The target was a DUF4160 domain-containing protein from Hyphomicrobiales, and the binder was a 69-residue minibinder.

Target sequence: MPTIAIVDGIRIVIFFNDHDPPHFHGFLAEHRMRIDIAAVRSMDGGGTSAAERKLLAWTQEHRETLLAAWSDAQAGRTPRRIR

Starting binder sequence: SKEDIRKELEDMVEYLREMPGMSKENVIRNLQMMIEMFESDLENGDEGAENAPDYIEALKELIEELRNA

In silico complex, binder last:
């Protein structure tokens, strides 16, 4: 599976989606997480799990690069990988 | 295995189709982008190059199935 990053076992993926704010998806076992990059917030309404807290901290640290990767995907390009 | 890869991609397609605003056309566009990522990995010998041909084959099959549905 094409992955732009792995954060403490959480696989990070960016999809093309021209109707939503910039966001990425995190996959950890059966968990599916969506993070709004610009707002640095969970889009699923929860936001309190350990995995989500790690992703929020990571998102804050890499916000500009994540926005660039989002832009890559919307332009039809392969999203740039982070580290 | 090819069966595991196909199931993984089928689960991904189902996940995409359940997203708000994710049309069939946009699902296909995402699958095409994944093909490009795997093709790049093969060309450069990068991470994910192992099994990339099987992923690309399954992605192309799924795109065709979606277009004909």
């Amino acid at each position: 599976m094409p992955t732009i990053a792995i954060v403490d076992g959480i696989r990070i993926v960016i999809f093309f989606n021209d109707h939503d704010p910039p966001h990425f998806h995190g996959f950890l076992a059966e968990h599916r997480m969506r993070i709004d990059i610009a707002a640095v917030r969970s889009m699923d309404g929860g936001g309190t799990s350990a995995a989500e807290r790690k992703l929020l901290a990571w998102t804050q640290e890499h916000r500009e690069t994540l926005l660039a990767a989002w832009s890559d995907a919307q332009a039809g390009r392969t999203p740039r990988r982070i580290r | 295995s090819k069966e595991d890869i196909r199931k993984e991609l089928e689960d991904m397609v189902e996940y995409l189709r359940e997203m708000p605003g994710m049309s069939k056309e946009n699902v296909i566009r995402n699958l095409q982008m994944m093909i490009e990522m795997f093709e790049s990995d093969l060309e450069n010998g990068d991470e994910g190059a192992e099994n990339a041909p099987d992923y690309i084959e399954a992605l192309k099959e799924l795109i065709e199935e979606l277009r004909n549905a």

Every structure and every binding outcome described here was computed by a model; nothing was measured.

The first mutant carried two changes to the starting design, which served as the first reference. E8D shortened an acidic side chain on helix 1 that packed against the target's M1. M37S replaced a methionine on helix 2 that lay over the target's P2, T78 and P79. With E8D and M37S together, the binder was predicted to bind the target less strongly, and the reference stood. The model could not place either new side chain with confidence. Serine is small and polar, so it probably could not cover the surface that methionine had covered, though the pair was never separated.

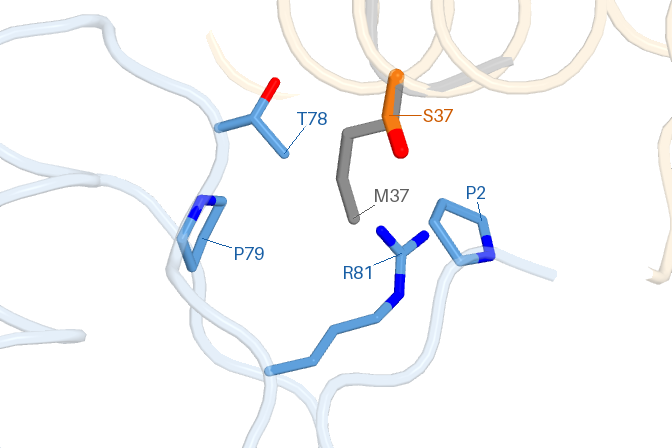
M37S modelled on the earlier design's pose near target residues P2, T78, P79 and R81, with the old side chain gray, the new one orange and the target blue. Only one of the repeated predictions is pictured each time, with dashes for its possible hydrogen bonds; the discussion ignores those that don't recur across predictions.

The second mutant combined M33Y and M37L, both on helix 2. In the reference, M33 packed on the target's F15, A73 and P79, while M37 covered P2, T78 and P79. M33Y with M37L versus the reference, in predicted binding: a large advantage to the reference. No reliable contacts could be read for Y33 or L37. Tyrosine is bulkier and more rigid than methionine, and leucine is shorter, so one or both may have fitted poorly.

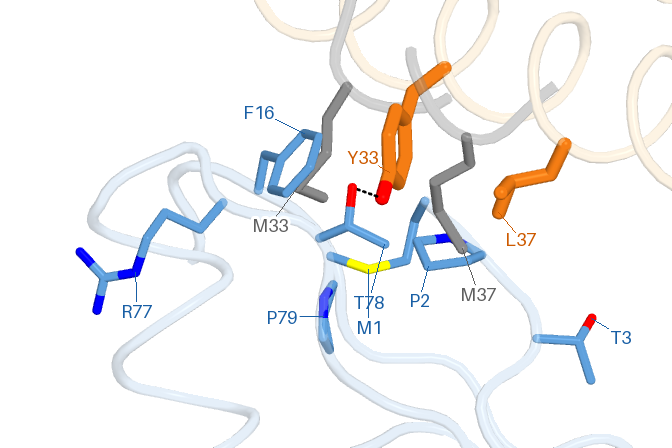
M33Y and M37L beside target residues M1, P2, T3, F16, R77, T78 and P79.

The next mutant had one change, N30H. N30, on helix 2, packed on the target's F15 and F16, and its side chain hydrogen-bonded to the backbone of F16. What N30H did, in the model, was reduce binding sharply, so the asparagine stayed. The placement of H30 was too uncertain to interpret. Histidine is also polar, so polarity alone did not suffice; its larger ring may not have suited a place that held a compact amide.

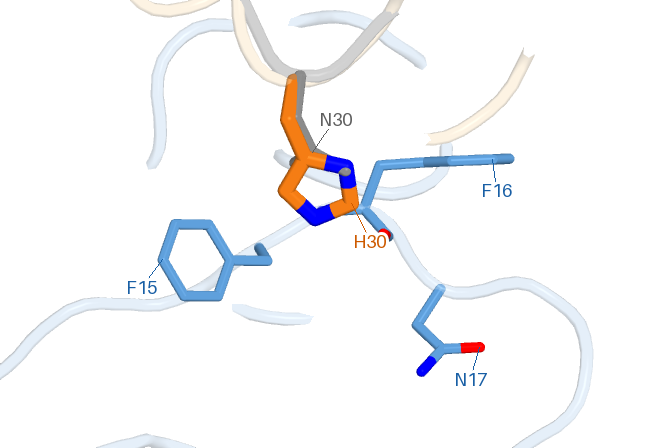
N30H modelled on the earlier design's pose, with target residues F15, F16 and N17.

Three changes came together in the following mutant: E8L, R29M and M37H. E8 touched the target's M1, R29 on helix 2 lay against F16, and M37 packed on P2, T78 and P79. Edited this way, the binder was expected to bind far less strongly, and the reference was kept. None of the three new side chains had a trustworthy position. The set removed two charged groups and put a polar ring in place of a flexible nonpolar chain, but the loss cannot be assigned to any one of them.

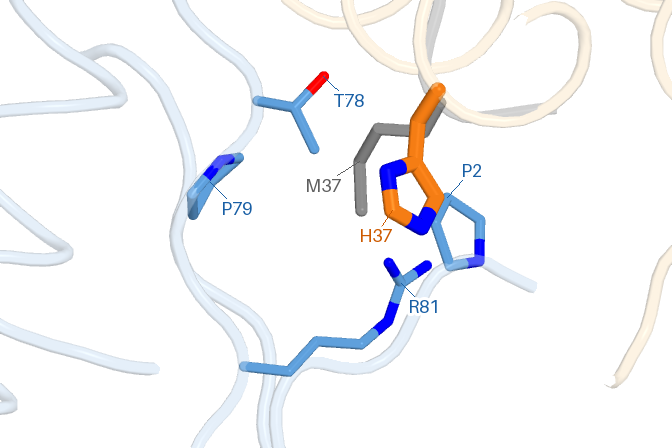
M37H modelled on the earlier design's pose, near target residues P2, T78, P79 and R81.

Another triple mutant joined E8S, R29M and F38Y. E8 and F38, on helices 1 and 2, both packed on the target's M1, while R29 rested on F16. E8S, R29M and F38Y against the reference, in computed binding: the reference was ahead by a wide margin. The model again gave no dependable view of the new contacts. Two charges had gone, which may have mattered, but the combination hides each change's share.

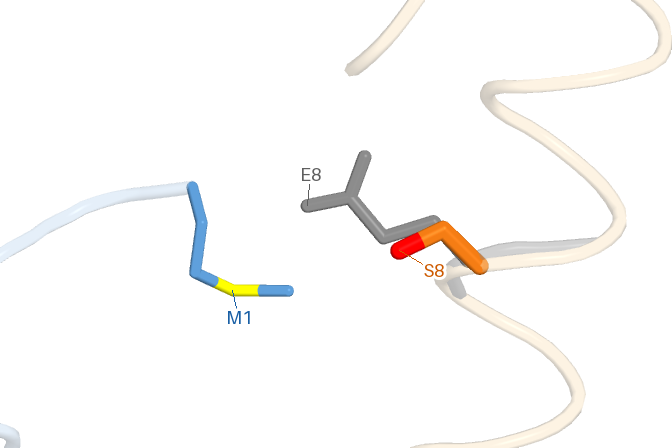
E8S modelled on the earlier design's pose, beside the target's M1.

E8P and R29L were tried next. The residues they replaced were the glutamate against the target's M1 and the arginine against F16. What this pair did, by prediction, was cut binding heavily; neither change was kept. The interface was not resolved well enough to show what P8 or L29 touched. Both substitutions removed charge, and proline is also often awkward within a helix, so either could have contributed.

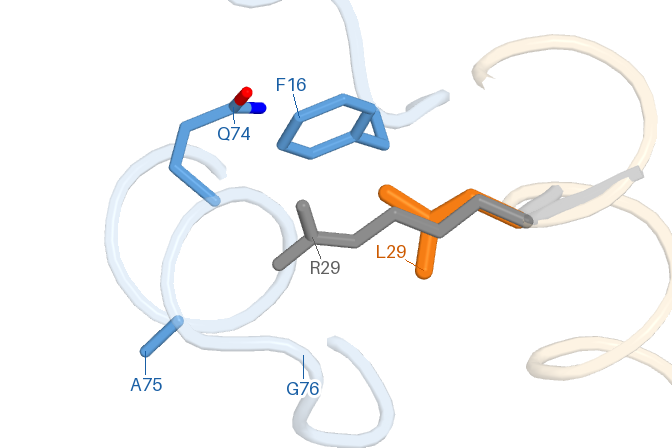
R29L modelled on the earlier design's pose, with target residues F16, Q74, A75 and G76.

F38G then stood alone. It removed the whole aromatic side chain that had packed on the target's M1 from helix 2. With F38G, the binder was predicted to bind more strongly, and this mutant became the reference. G38 only grazed P2. Elsewhere, E8 formed a salt bridge with the target's R11, M19 packed on F15, and N26 packed on N17, while M33 lost its contact with F15. A likely reading is that removing the bulky ring let the neighboring parts of the interface settle closer.

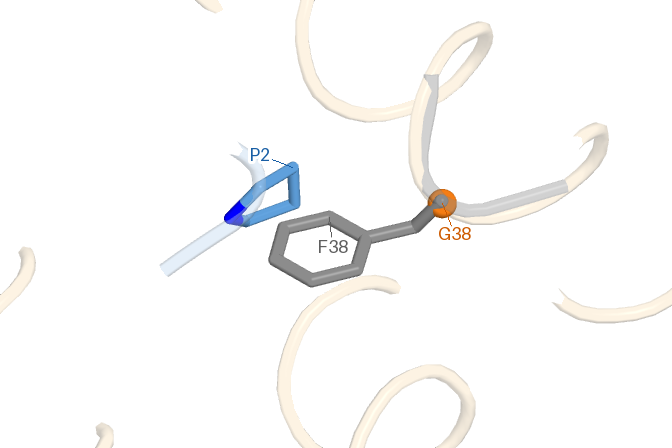
F38G at the target's P2, with the old binder laid onto the new pose.

The next mutant tested R29Y by itself. In the reference, R29 still packed on the target's F16. R29Y versus the reference, in predicted binding: advantage to the reference. Y29 kept F16 and added N17, and N26 gained a hydrogen bond to N17. Yet E36 lost its hydrogen bond to T78, and M37 lost its packing on T3 and I4. The aromatic ring may have improved its own surroundings at the expense of contacts farther along helix 2.

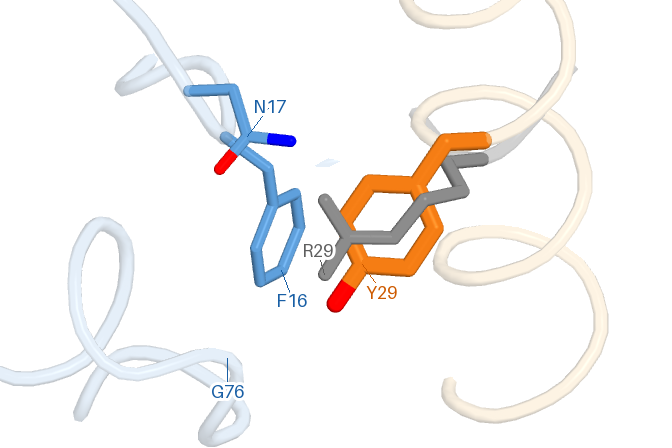
R29Y beside target residues F16, N17 and G76.

M37E, D41Q and L59V followed as a group. By now M37 packed on the target's P2, T3, I4, T78 and R81, and its backbone hydrogen-bonded to R81. D41, also on helix 2, held R81 in a salt bridge, and L59 on helix 3 just brushed P2. What the three changes did, as modelled, was weaken binding greatly, so all were dropped. Their new contacts could not be established. E37 put a charge where a nonpolar chain had been, and Q41 gave up the charge that paired with R81; both are plausible causes.

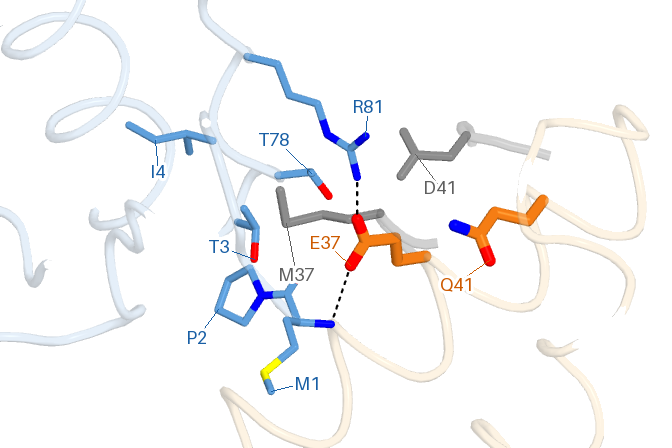
M37E and D41Q near target residues M1, P2, T3, I4, T78 and R81.

The following mutant brought N26D, R29K and G38S, all on helix 2. N26 packed on the target's N17, R29 on F16, and G38 scarcely met P2. With these changes the binder was expected to bind more strongly, and it became the reference. D26 now packed on F16 and N17 and hydrogen-bonded to N17. K29 kept F16, reached G76, and hydrogen-bonded to its backbone. S38 still met P2 only lightly. E8 also gained a hydrogen bond to the backbone of M1, and the backbone of G21 one to N17. The added polar contacts probably helped, although no single change can claim the gain.

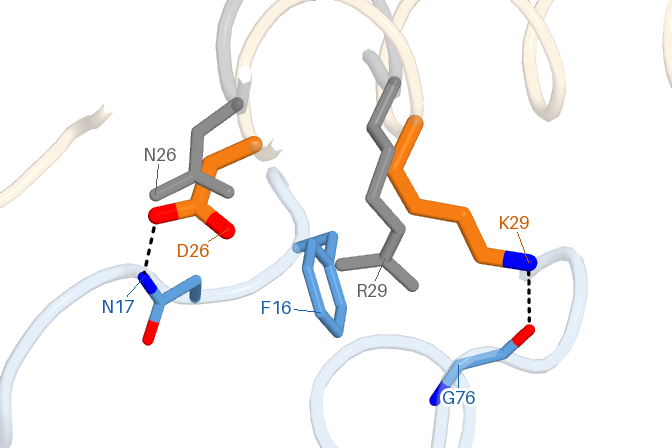
R29K and N26D around target residues F16, N17 and G76.

N30L and M34I came next, again on helix 2. N30 packed on the target's F15 and F16 and hydrogen-bonded to the backbone of F16; M34 packed on P2 and F15. N30L with M34I versus the reference, in predicted binding: a large advantage to the reference. The new arrangement was not modelled confidently. Leucine cannot make the side-chain hydrogen bond that asparagine made, a likely part of the loss, while the effect of M34I remains unseparated.

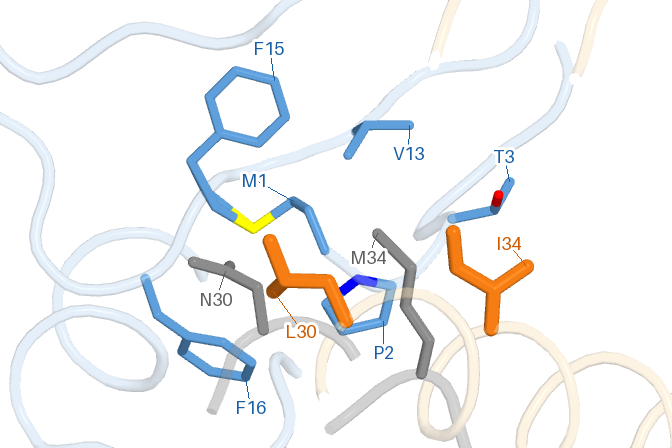
M34I and N30L with target residues M1, P2, T3, V13, F15 and F16.

The next mutant paired E8S with M33P. E8 now packed on the target's M1, bonded to its backbone, and formed a salt bridge with R11. M33 packed on F16 and A73. What E8S and M33P did, in the computation, was reduce binding severely, and the reference was retained. The binder shifted: S8 lay only near F27 and A29, and P33 packed on M1 and P2. Y15 exchanged its hydrogen bond to H25 for bonds to D18 and H19. Proline disfavors the middle of a helix, which may have contributed to the shift, as may the loss of E8's charge.

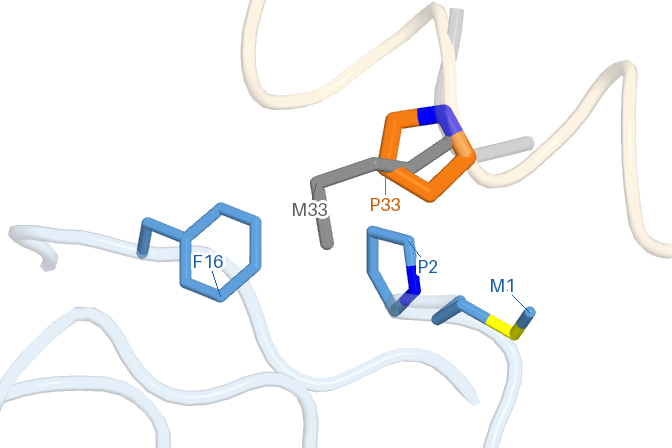
M33P by target residues M1, P2 and F16, with the old binder laid onto the new pose.

M12L and D46G were then combined. M12, on helix 1, packed on the target's M1 and F15, whereas D46, in a loop, had no steady contact. With both changes, the binder was predicted to bind more strongly, and it became the reference. L12 kept F15 but no longer packed on M1, and G46 remained without a steady contact. These contacts do not explain the improvement, nor which change produced it.

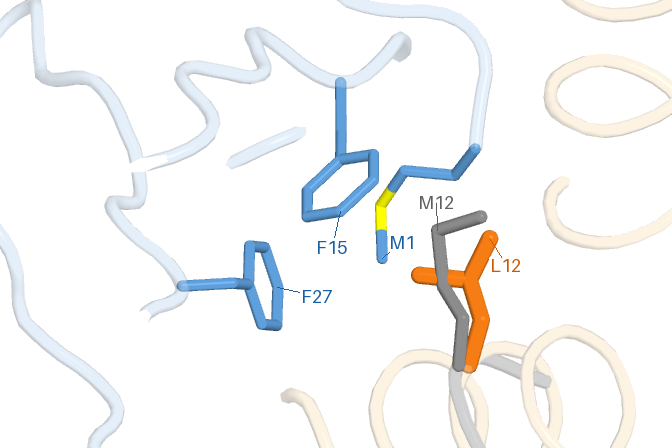
M12L beside target residues M1, F15 and F27.

L12W and L16R altered two neighboring turns of helix 1, where both leucines packed on the target's F15. L12W with L16R versus the reference, in modelled binding: the reference was far ahead. Neither new side chain settled into a credible position. Tryptophan is much bulkier than leucine, and arginine brings charge to a nonpolar contact, so both were plausible burdens.

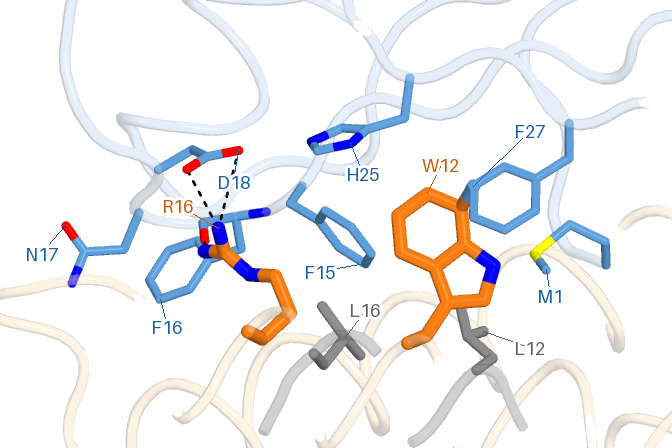
L12W and L16R with target residues M1, F15, F16, N17, D18, H25 and F27.

The next pair was M33I on helix 2 and G48E in a loop. M33 packed on the target's F16 and A73; G48 had no steady contact. What M33I and G48E did, by prediction, was improve binding, and both were carried forward. I33 made only light contact with F16, G76, R77, T78 and P79. E48 formed a salt bridge with R11, while L9 gained packing on M1 and M37 on P79. The new opposite-charge pair is the clearest likely reason, though M33I was not tested apart from it.

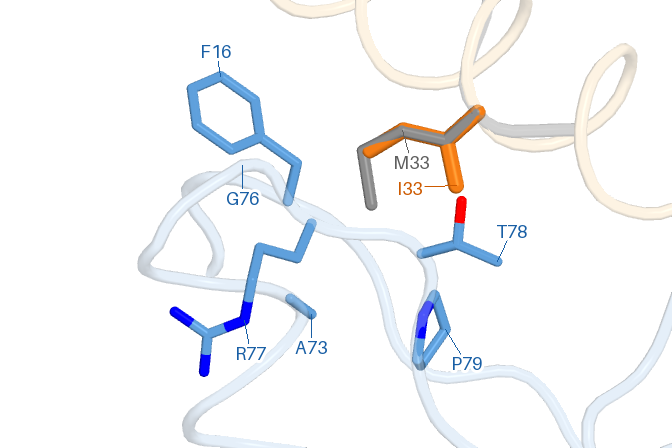
M33I near target residues F16, A73, G76, R77, T78 and P79.

M37Q was a single change. M37 packed on the target's P2, T3, I4, P79 and R81, with a backbone hydrogen bond to R81. With M37Q, the binder was expected to bind less strongly, and methionine was kept. Q37 held P2, T78 and R81, and its side chain hydrogen-bonded to the backbone of T3. I33 gained packing on T78, but L9 lost M1. The new polar bond probably did not repay the lost nonpolar packing.

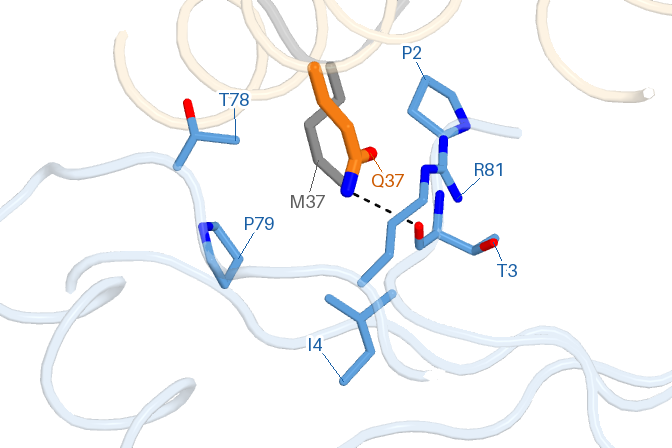
M37Q among target residues P2, T3, I4, T78, P79 and R81.

D26F and N30I next changed two polar positions on helix 2. D26 packed on the target's F16 and N17 and hydrogen-bonded to N17; N30 packed on F15 and F16 and bonded to the backbone of F16. D26F with N30I versus the reference, in predicted binding: a large advantage to the reference. The fate of the contacts was unclear. Neither replacement side chain can form a hydrogen bond, which probably hurt, but the two effects remain mixed.

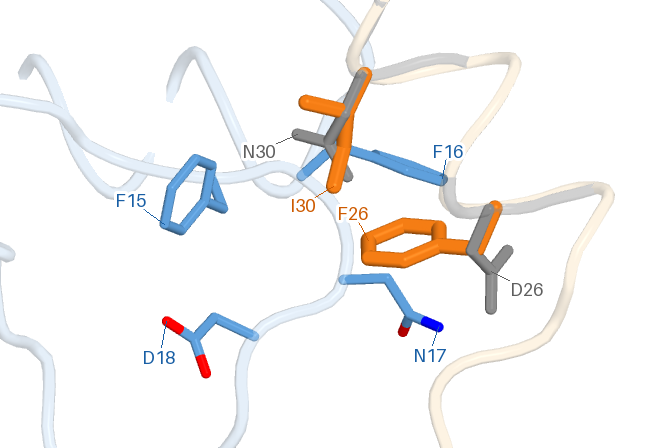
D26F and N30I modelled on the earlier design's pose, with target residues F15, F16, N17 and D18.

E8R, E36R and S38G formed another triple mutant. E8 packed on the target's M1, bonded to its backbone, and paired with R11; E36, on helix 2, hydrogen-bonded to T78; S38 barely met P2. What the three changes did, in the model, was reduce binding, and the reference remained. R8 still packed on M1 but lay near R11, a like charge. R36 bonded to the backbone of G76, a bond K29 lost, and G38 only skimmed P2 and R81. Repulsion at R11 is a likely cause, not an isolated one.

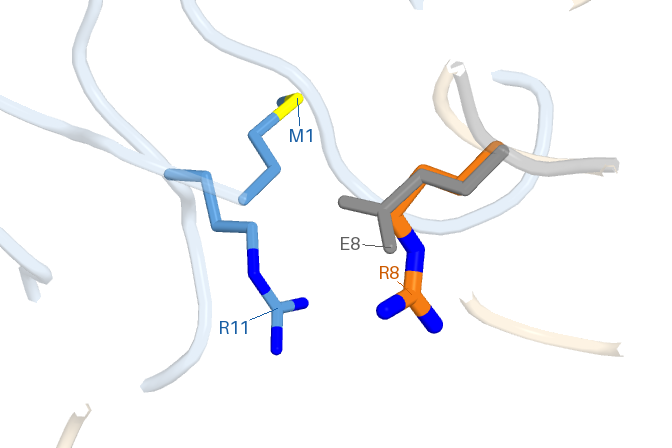
E8R beside target residues M1 and R11.

The last mutant combined L12M, L16G and I33F. L12 and L16 packed on the target's F15, and I33 lightly touched F16, G76, R77, T78 and P79. Edited this way, the binder was predicted to bind far less strongly, and the reference stood. M12 packed on M1 and R11, G16 hardly met M1 or F15, and F33 packed on P2, F16, G76, R77 and P79. E8 and L9 lost their contacts with M1. Losing the nonpolar side chain at position 16 may have outweighed F33's wider contact, though the changes were not separated.

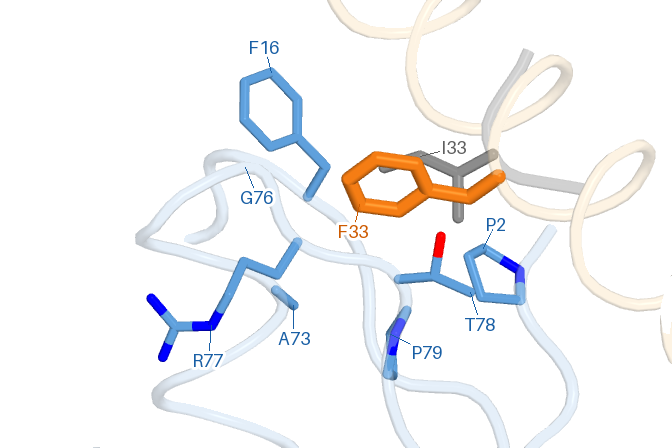
I33F with target residues P2, F16, A73, G76, R77, T78 and P79.

The best design was therefore the mutant that introduced M33I and G48E, which also carried M12L, N26D, R29K, F38S and D46G relative to the start. Its predicted binding was far stronger than the starting design's.

Final binder sequence: SKEDIRKELEDLVEYLREMPGMSKEDVIKNLQIMIEMSESDLENGGEEAENAPDYIEALKELIEELRNA

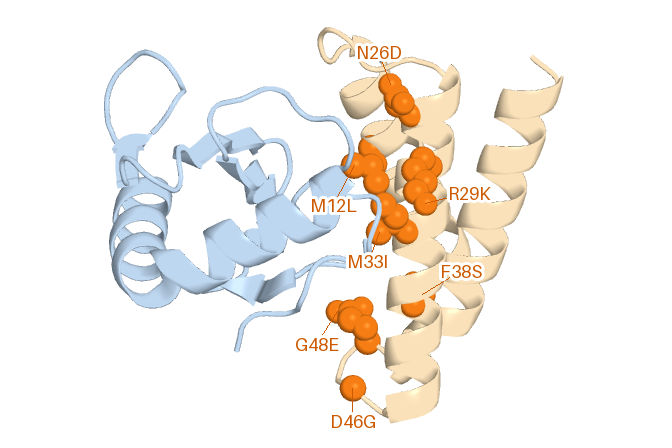
The whole final complex, with the target pale blue, the binder pale orange, and the side chains that differ from the start shown as orange spheres.

The predictions favor a binder that meets this target with nonpolar side chains, placing polar and charged groups where they have partners. On helix 2, position 30 wants asparagine: histidine failed alone, and leucine and isoleucine failed in company. Position 37 wants methionine, long, flexible and nonpolar; glutamine was worse alone, and serine, leucine, histidine and glutamate lost in combinations. Position 29 favors a positive charge near F16 and G76. Lysine was accepted with other changes, tyrosine lost alone, and methionine and leucine lost in groups. Position 26 suits aspartate, facing N17, and position 38 something small, since glycine alone improved on phenylalanine. At position 33, isoleucine was accepted, while tyrosine, proline and phenylalanine appeared only in losing sets.

On helix 1, leucines at 12 and 16 suit F15, and glutamate at 8 suits M1 and R11; every replacement at 8 lost, but always alongside other changes. Acidic residues at 41 and 48 can pair with R81 and R11. Y15, M19 and Y55 also contribute contacts, but were never varied. What to avoid, on this evidence, is bulk at position 38, a positive charge beside R11, and the loss of N30's hydrogen bond or M37's nonpolar reach.